# Tuning a minibinder against a nuclear transport factor 2 family protein

The target is a nuclear transport factor 2 family protein: MSAAPGRSQASSHRSPQGEGIPTTAAPDFSGVTAVLGDYFAGLRHSDTARLKRAFHPEAHYFCATDGTLLHLDMARYFPVVEQRPSPASQGHPPTDRILAIEFAGPVTAFAKLECSIPPKFFTDFLVLLKLDGRWQIVSKVFHYETRQE

The starting minibinder is: MKTRQFKITDKNGEEYYLVIVYNPETGRVQLFLSAKEGSLLAEVDTDPDDVIEEIEEILKKVL

Computed backbone of the complex, before any changes:
Amino acid sequence: MSAAPGRSQASSHRSPQGEGIPTTAAPDFSGVTAVLGDYFAGLRHSDTARLKRAFHPEAHYFCATDGTLLHLDMARYFPVVEQRPSPASQGHPPTDRILAIEFAGPVTAFAKLECSIPPKFFTDFLVLLKLDGRWQIVSKVFHYETRQE
Amino acid sequence: MKTRQFKITDKNGEEYYLVIVYNPETGRVQLFLSAKEGSLLAEVDTDPDDVIEEIEEILKKVL
Repeated sequence: MSAAPGRSQASSHRSPQGEGIPTTAAPDFSGVTAVLGDYFAGLRHSDTARLKRAFHPEAHYFCATDGTLLHLDMARYFPVVEQRPSPASQGHPPTDRILAIEFAGPVTAFAKLECSIPPKFFTDFLVLLKLDGRWQIVSKVFHYETRQE
Repeated sequence: MKTRQFKITDKNGEEYYLVIVYNPETGRVQLFLSAKEGSLLAEVDTDPDDVIEEIEEILKKVL
């Protein structure tokens, strides 16, 4: 419910937001970049707790770089991250970069990113939704290049 | 990451957002210019030492 003069019933109800943008229509860049930060740090440190905060439980992961479809749900994806040595522990410098953030309305966003887990260097397309005041990645589709040291 | 966004209104009343993202892991600053509905108009990745000049350049697109 919102406040209303003749009793406009607009809107508002509880906002579970917490960030202090209760009335703005502005795109929520800070909310999206917070999730991207957890995503980058999760990969860089093989930290699945951060990745679980960043990803929706029903998210899916897709890649076709080798010519065949690689498709994982989160139950299969997170162990892959957990099992490998983290880039940070191997002394690799961070290569994280946000190439684009775009919105479609207040609760739908796209991000194009670069990051690496050497020798693989990734370009990620992420789709995010805001549900119950929380942004989460619902789709990761990516391409990688393998580089020699 | 530290993110700030600023509303920019041009002389015709059109609104945009300048978004500044600092990534402490990489030490890089990323600048985005967004239309009010969320479409990306420009992106720059820069060193903190260059950020003032890059903000000036990106704002020339709307001011």

All structures and binding effects here, however plausible, are computed rather than measured.

## The binder's strands and their flanking loops

Step 1 makes the edits Y17M, V21A and D45H, and this variant is predicted to lose much of its affinity. Binder Y17 lies against target A26 and P27, whereas methionine moves to target F29. Alanine at 21 is too short to keep the contact with target T33, while H45 still meets target R97, without aspartate's negative charge. Any of these could contribute. The starting design remains the incumbent, the best so far and the base for the next step.

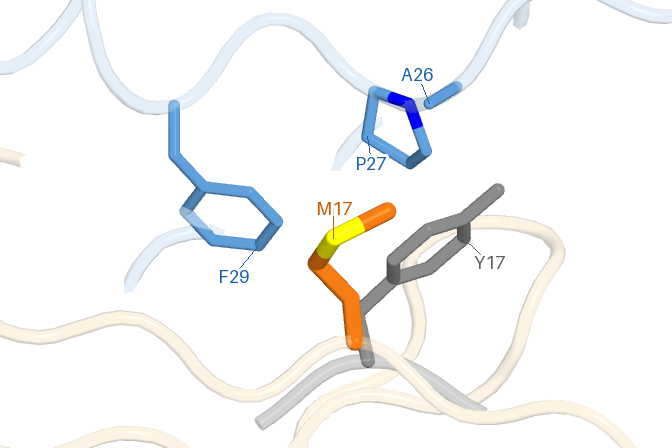
Y17M near target A26, P27 and F29, with the old side chain in gray, the new one in orange and target residues in blue. Throughout, dashed lines are the polar contacts of just the one model drawn; a bond that most other predictions lack is treated as absent in the text.

With T3K and G38E in step 2, predicted binding weakens sharply. In the incumbent, T3 on the first strand touches target F29 and S30 and hydrogen-bonds to target T33, while G38 pairs its backbone with that of target F103. The variant cannot be placed reliably on the target, so its contacts are unknown. Long, charged side chains may be hard to fit at these sites.

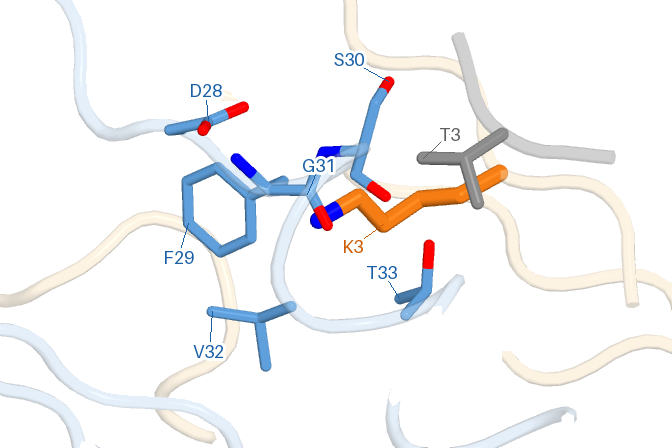
T3K near target F29, S30 and T33, with the variant laid onto the earlier design's pose.

With E37R, L40R and E43G in place for step 3, modelled binding falls. Loop residue 37 hardly engages the target in either form. R40 still lies along target A100 and E102, but loses leucine's backbone hydrogen bond to the latter. Glycine at 43 gives up a salt bridge to target R97 and probably loosens the binder's fourth strand.

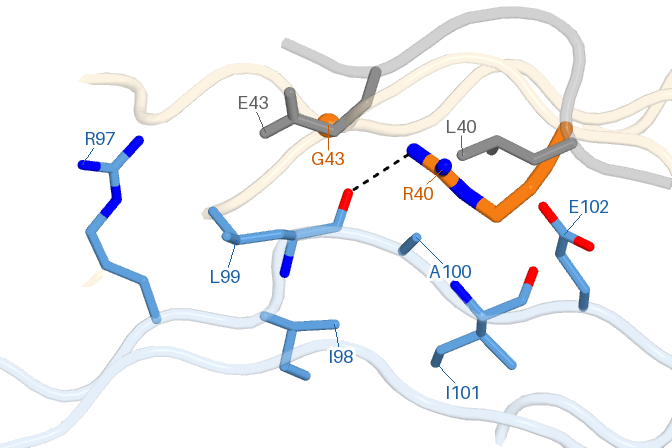
L40R and E43G beside the target segment from R97 to E102.

For V19R, F32W and L40V in step 4, predicted binding is far lower. R19 stays against target F29, putting a charge beside an aromatic ring where valine offered a nonpolar surface. W32 adds target F29 to its existing contact with target I98, but V40 loses its hold on target A100 and E102. Extra contact at one site need not offset losses at another.

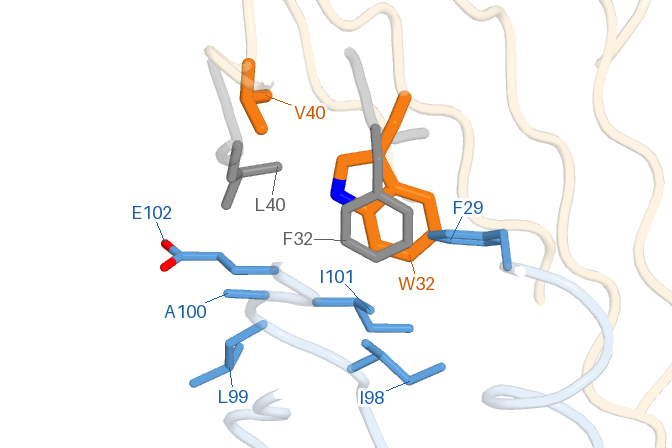
F32W and L40V with target F29, I98, A100 and E102.

## The loops facing target R44 and E102

Step 5 tries E25Q and L40H, and the variant gains predicted affinity. Binder E25 forms a salt bridge with target R44. Glutamine instead rests against target R44 and P94 and hydrogen-bonds to target D96, as binder N23 now does too. A neutral amide can donate a hydrogen bond to an aspartate that glutamate would repel. H40 preserves leucine's contacts with target A100 and E102, so the visible change centers on position 25, though the edits are not tested apart. Both carry forward in the new incumbent.

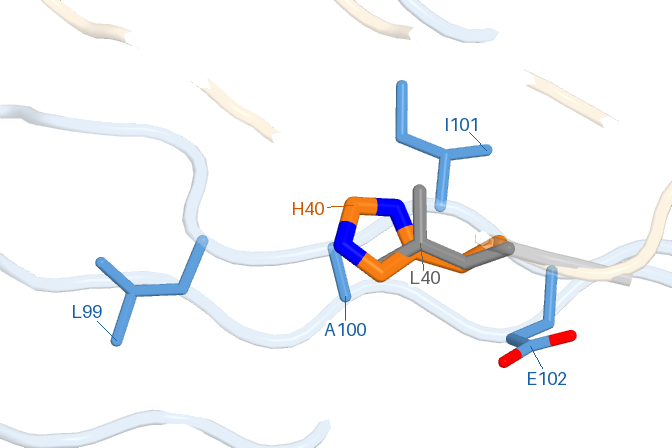
L40H beside target L99, A100, I101 and E102.

With E37F, E43P and D45N in step 6, computed binding weakens greatly. F37 spreads over target A25 to P27, F103, G105 and P106, a region glutamate only grazes. However, the other edits remove both acids facing target R97, and the salt bridge from position 43 disappears. Proline also lacks the backbone NH used in strand pairing. These costs may outweigh the new hydrophobic contact.

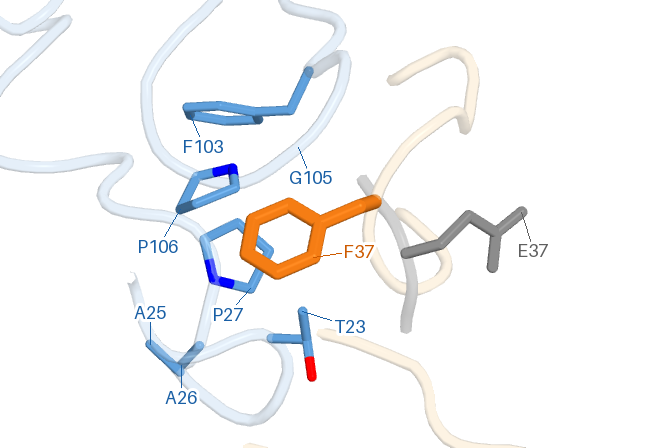
E37F among target A25, A26, P27, F103, G105 and P106.

## The sheet facing target F29 and I98

With T3Q and Q5E in place for step 7, predicted binding falls steeply. Q3 keeps the hydrogen bond to target T33 but leaves target F29. Binder Q5 hydrogen-bonds to the backbone of target P27 and F29, whereas E5 bonds to that of target S30. Glutamate's charged side chain cannot donate hydrogen bonds, which may explain the rearrangement.

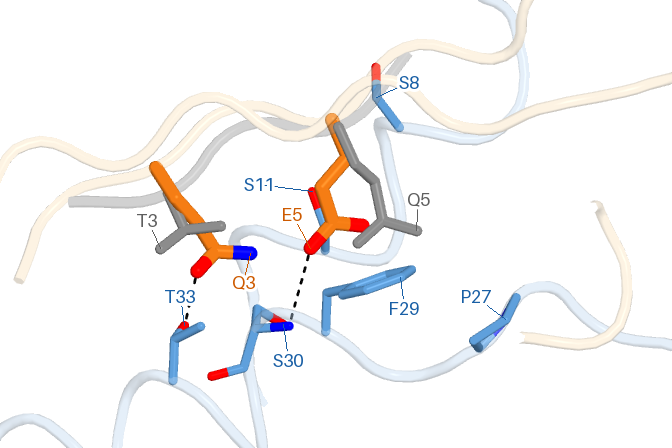
Q5E and T3Q near target P27, F29, S30 and T33, with the old binder laid onto the new pose.

For Y17V and Q30Y in step 8, expected binding is lower. Valine only brushes target P27 and F29, giving up the packing of the tyrosine ring on target A26 and P27. On the third strand, Y30 still touches target R97 and I98, but its hydrogen bond moves from the backbone of target I98 to that of D96. Binder Q25 also slips off target R44 and P94.

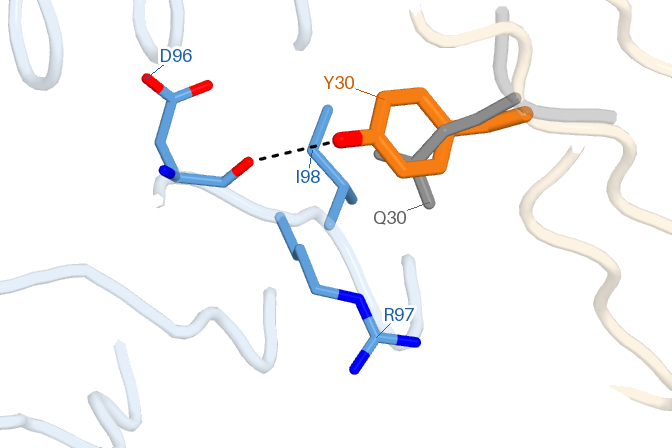
Q30Y beside target D96, R97 and I98.

Step 9 brings Q30D, S34W and K36T, and the variant loses predicted affinity. D30 adds a salt bridge to target R97. Where binder S34 touches only target F29, tryptophan also reaches target P27 and F103 and hydrogen-bonds to I101 and E102. Position 36 contributes little in either form. These gains do not explain the result, but binder G38 loses its backbone bond to target F103, perhaps because the bulky ring displaces the loop.

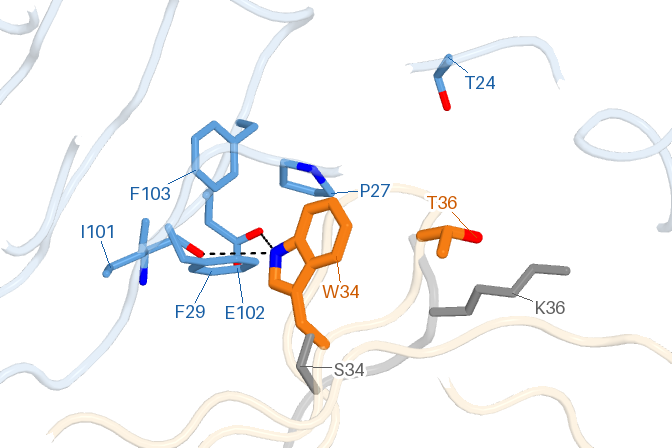
S34W and K36T near target P27, F29, I101, E102 and F103.

With Q30R, F32M and E43Y in step 10, modelled binding weakens markedly. R30 hydrogen-bonds to the backbone of target I98 and L99, but brings a positive charge close to target R97, just as Y43 removes the salt bridge to it. M32 trades target I98 for F29 and I101. Charge repulsion is a plausible contributor, along with binder Q25 losing its contacts.

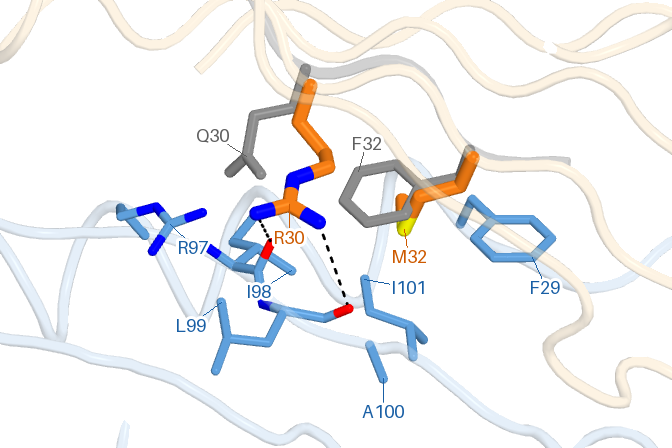
Q30R and F32M with target F29, R97, I98, L99 and I101.

With T3V, Y17L and G38Y in place for step 11, predicted binding drops a long way. No dependable binding arrangement emerges, so only the old contacts offer clues. Valine resembles threonine in shape but lacks a hydroxyl to offer target T33. Leucine removes the ring lying on target A26 and P27, and tyrosine may crowd the loop where glycine pairs with target F103.

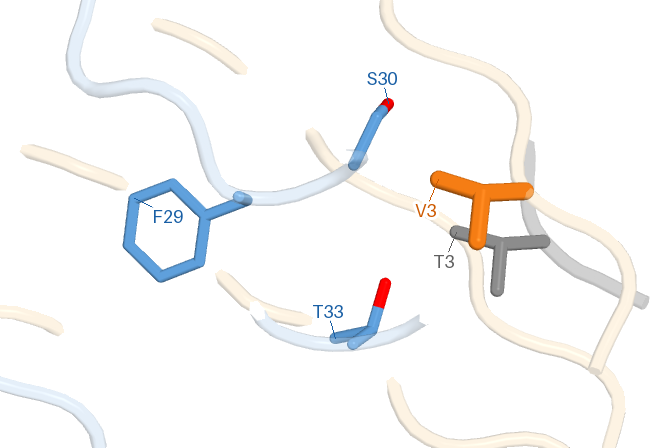
T3V near target F29, S30 and T33.

For N23I, F32W and E43K in step 12, computed binding is lower. Isoleucine cannot maintain asparagine's hydrogen bond to target D96, and binder Q25 loses its bond there too. K43 swaps the salt bridge with target R97 for a hydrogen bond to the backbone of target L99. W32 extends from target I98 to F29 and I101, apparently without making up for the polar losses.

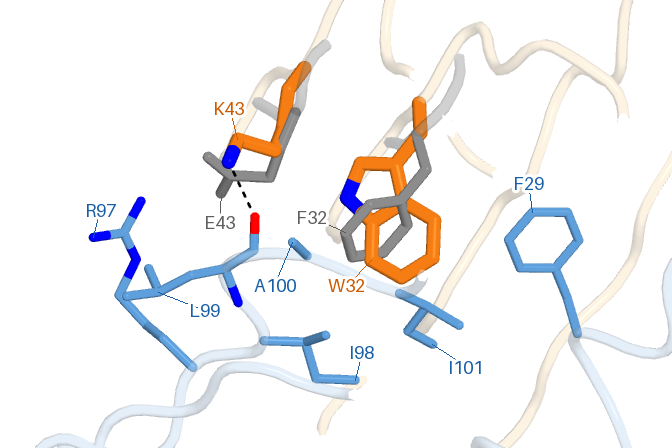
F32W and E43K with target F29, R97, I98, L99 and I101.

Step 13 tests Q5M and Y17A, and the variant is predicted to lose affinity. Methionine still touches target F29, but has no amide to bond with the backbone of target P27 and F29. Alanine leaves target A26 and P27 without their tyrosine partner. Both edits remove contacts from the same stretch of target, a likely reason for the decline.

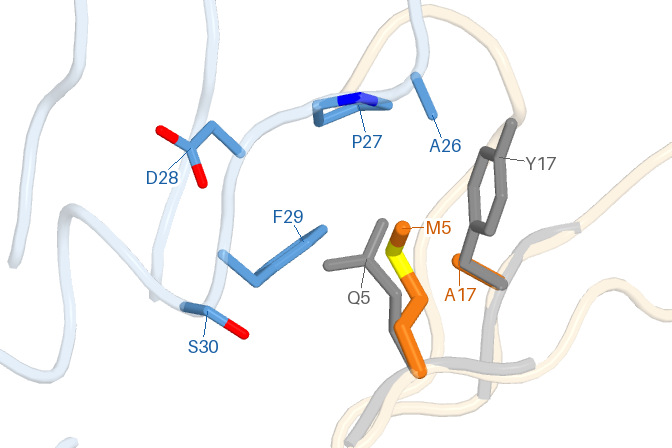
Q5M and Y17A beside target A26, P27 and F29.

## The ends of the binder's sheet and their surroundings

With T3R and Q25M in step 14, predicted binding weakens substantially. R3 still hydrogen-bonds to target T33, but shifts from target F29 toward A34, and binder Q5 loses its bond to the F29 backbone. M25 preserves glutamine's contacts with target R44 and P94, though not the hydrogen bond to D96. Similar length evidently does not reproduce the amide's chemistry.

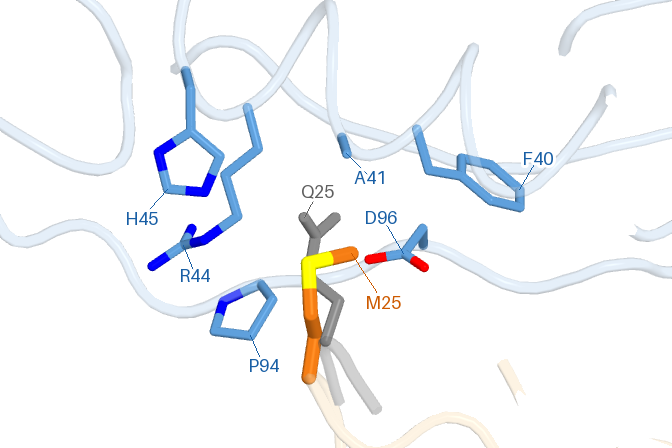
Q25M near target R44, P94 and D96.

With T3S, F32P and E43R in place for step 15, expected binding falls sharply. Serine keeps the hydrogen bond to target T33 but, lacking threonine's methyl group, loses target F29 and S30. P32 abandons target I98 and probably distorts the third strand, while R43 cannot form a salt bridge with target R97. Backbone bonds from binder G38 and H40 also vanish, suggesting that the disturbance spreads.

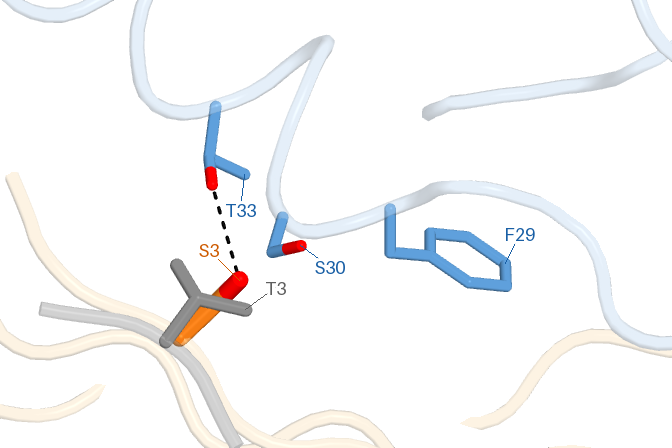
T3S beside target F29, S30 and T33.

For M1Y, T3P and K36R in step 16, modelled binding is much lower. Binder M1 nestles among target T33, G37, F40 and I98. Tyrosine keeps most of this and adds a hydrogen bond to target D96, but loses I98. P3 retains only target S30, giving up F29 and the bond to T33. R36 remains peripheral, so the edits near the N-terminus are the likelier cause.

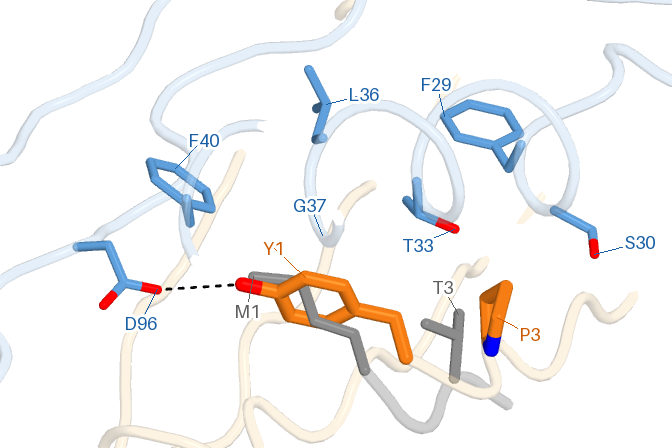
M1Y and T3P with target F29, S30, T33, G37, F40 and D96.

Step 17 introduces Q25L and Q30H, and the variant loses predicted affinity. Leucine turns toward target F40 and A41, leaving R44, P94 and the hydrogen bond to D96. H30 stays against target R97 and I98 but loses the bond to the I98 backbone. Binder E43 also loses its salt bridge. Nonpolar contact seems a poor exchange for these polar links.

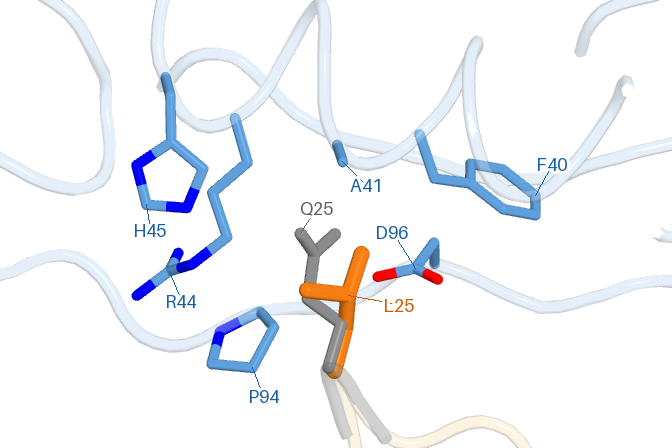
Q25L near target F40, A41, R44, P94 and D96.

With I8V, G27K and I52K in step 18, predicted binding improves. These positions lie on the binder's first strand, third strand and helix, and none makes a lasting contact with the target before or after. The contacts therefore do not explain the gain. An effect on the binder's own fold or overall charge is possible. All three edits join the incumbent.

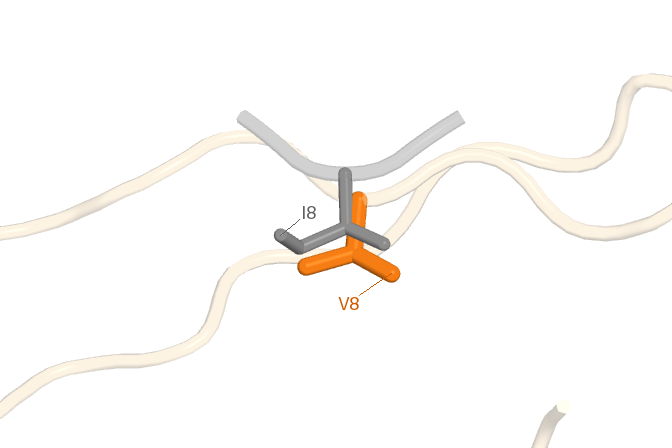
I8V, with no target residue close enough to be drawn.

## What the target asks of a binder

The best design overall carries I8V, E25Q, G27K, L40H and I52K. It is predicted to bind better than the starting design, with a confidently modelled interface.

Its sequence is: MKTRQFKVTDKNGEEYYLVIVYNPQTKRVQLFLSAKEGSHLAEVDTDPDDVKEEIEEILKKVL

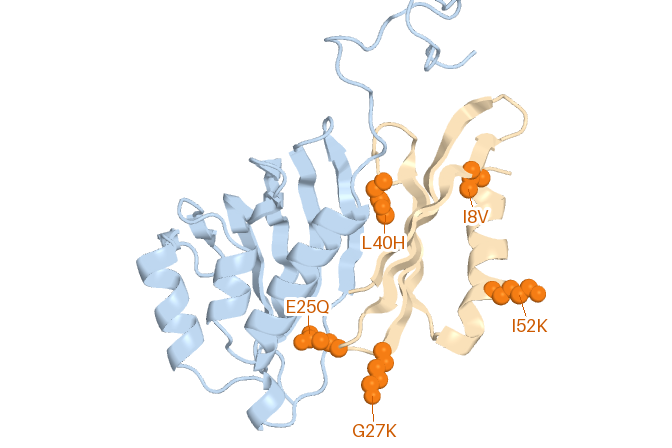
The whole final complex, with the target in pale blue, the binder in pale orange and the side chains that differ from the start as orange spheres.

Because every step combines edits, preferences at individual positions are inferences. Around target A26 to T33, the predictions favor threonine at binder position 3 for compact packing plus a hydrogen bond, an amide at 5 for the exposed target backbone, and tyrosine's ring at 17. Binder V19, V21 and S34 supply small side chains against target F29 and T33, while M1 and F32 give nonpolar cover to target I98.

Along target D96 to F103, they favor neutral amides at binder positions 23 and 25 for target D96, and glutamine at 30 for the I98 backbone. Binder G38 and H40 maintain backbone bonds to target F103 and E102. Target R97 appears to suit an acidic partner, with the salt bridge coming from binder E43 at the start and D45 in the final model.

The predictions argue against positive charges facing target R97, prolines in the binder's strands, and added bulk that costs existing hydrogen bonds. They favor preserving this mix of close packing and polar bonds, while leaving room for edits away from the interface.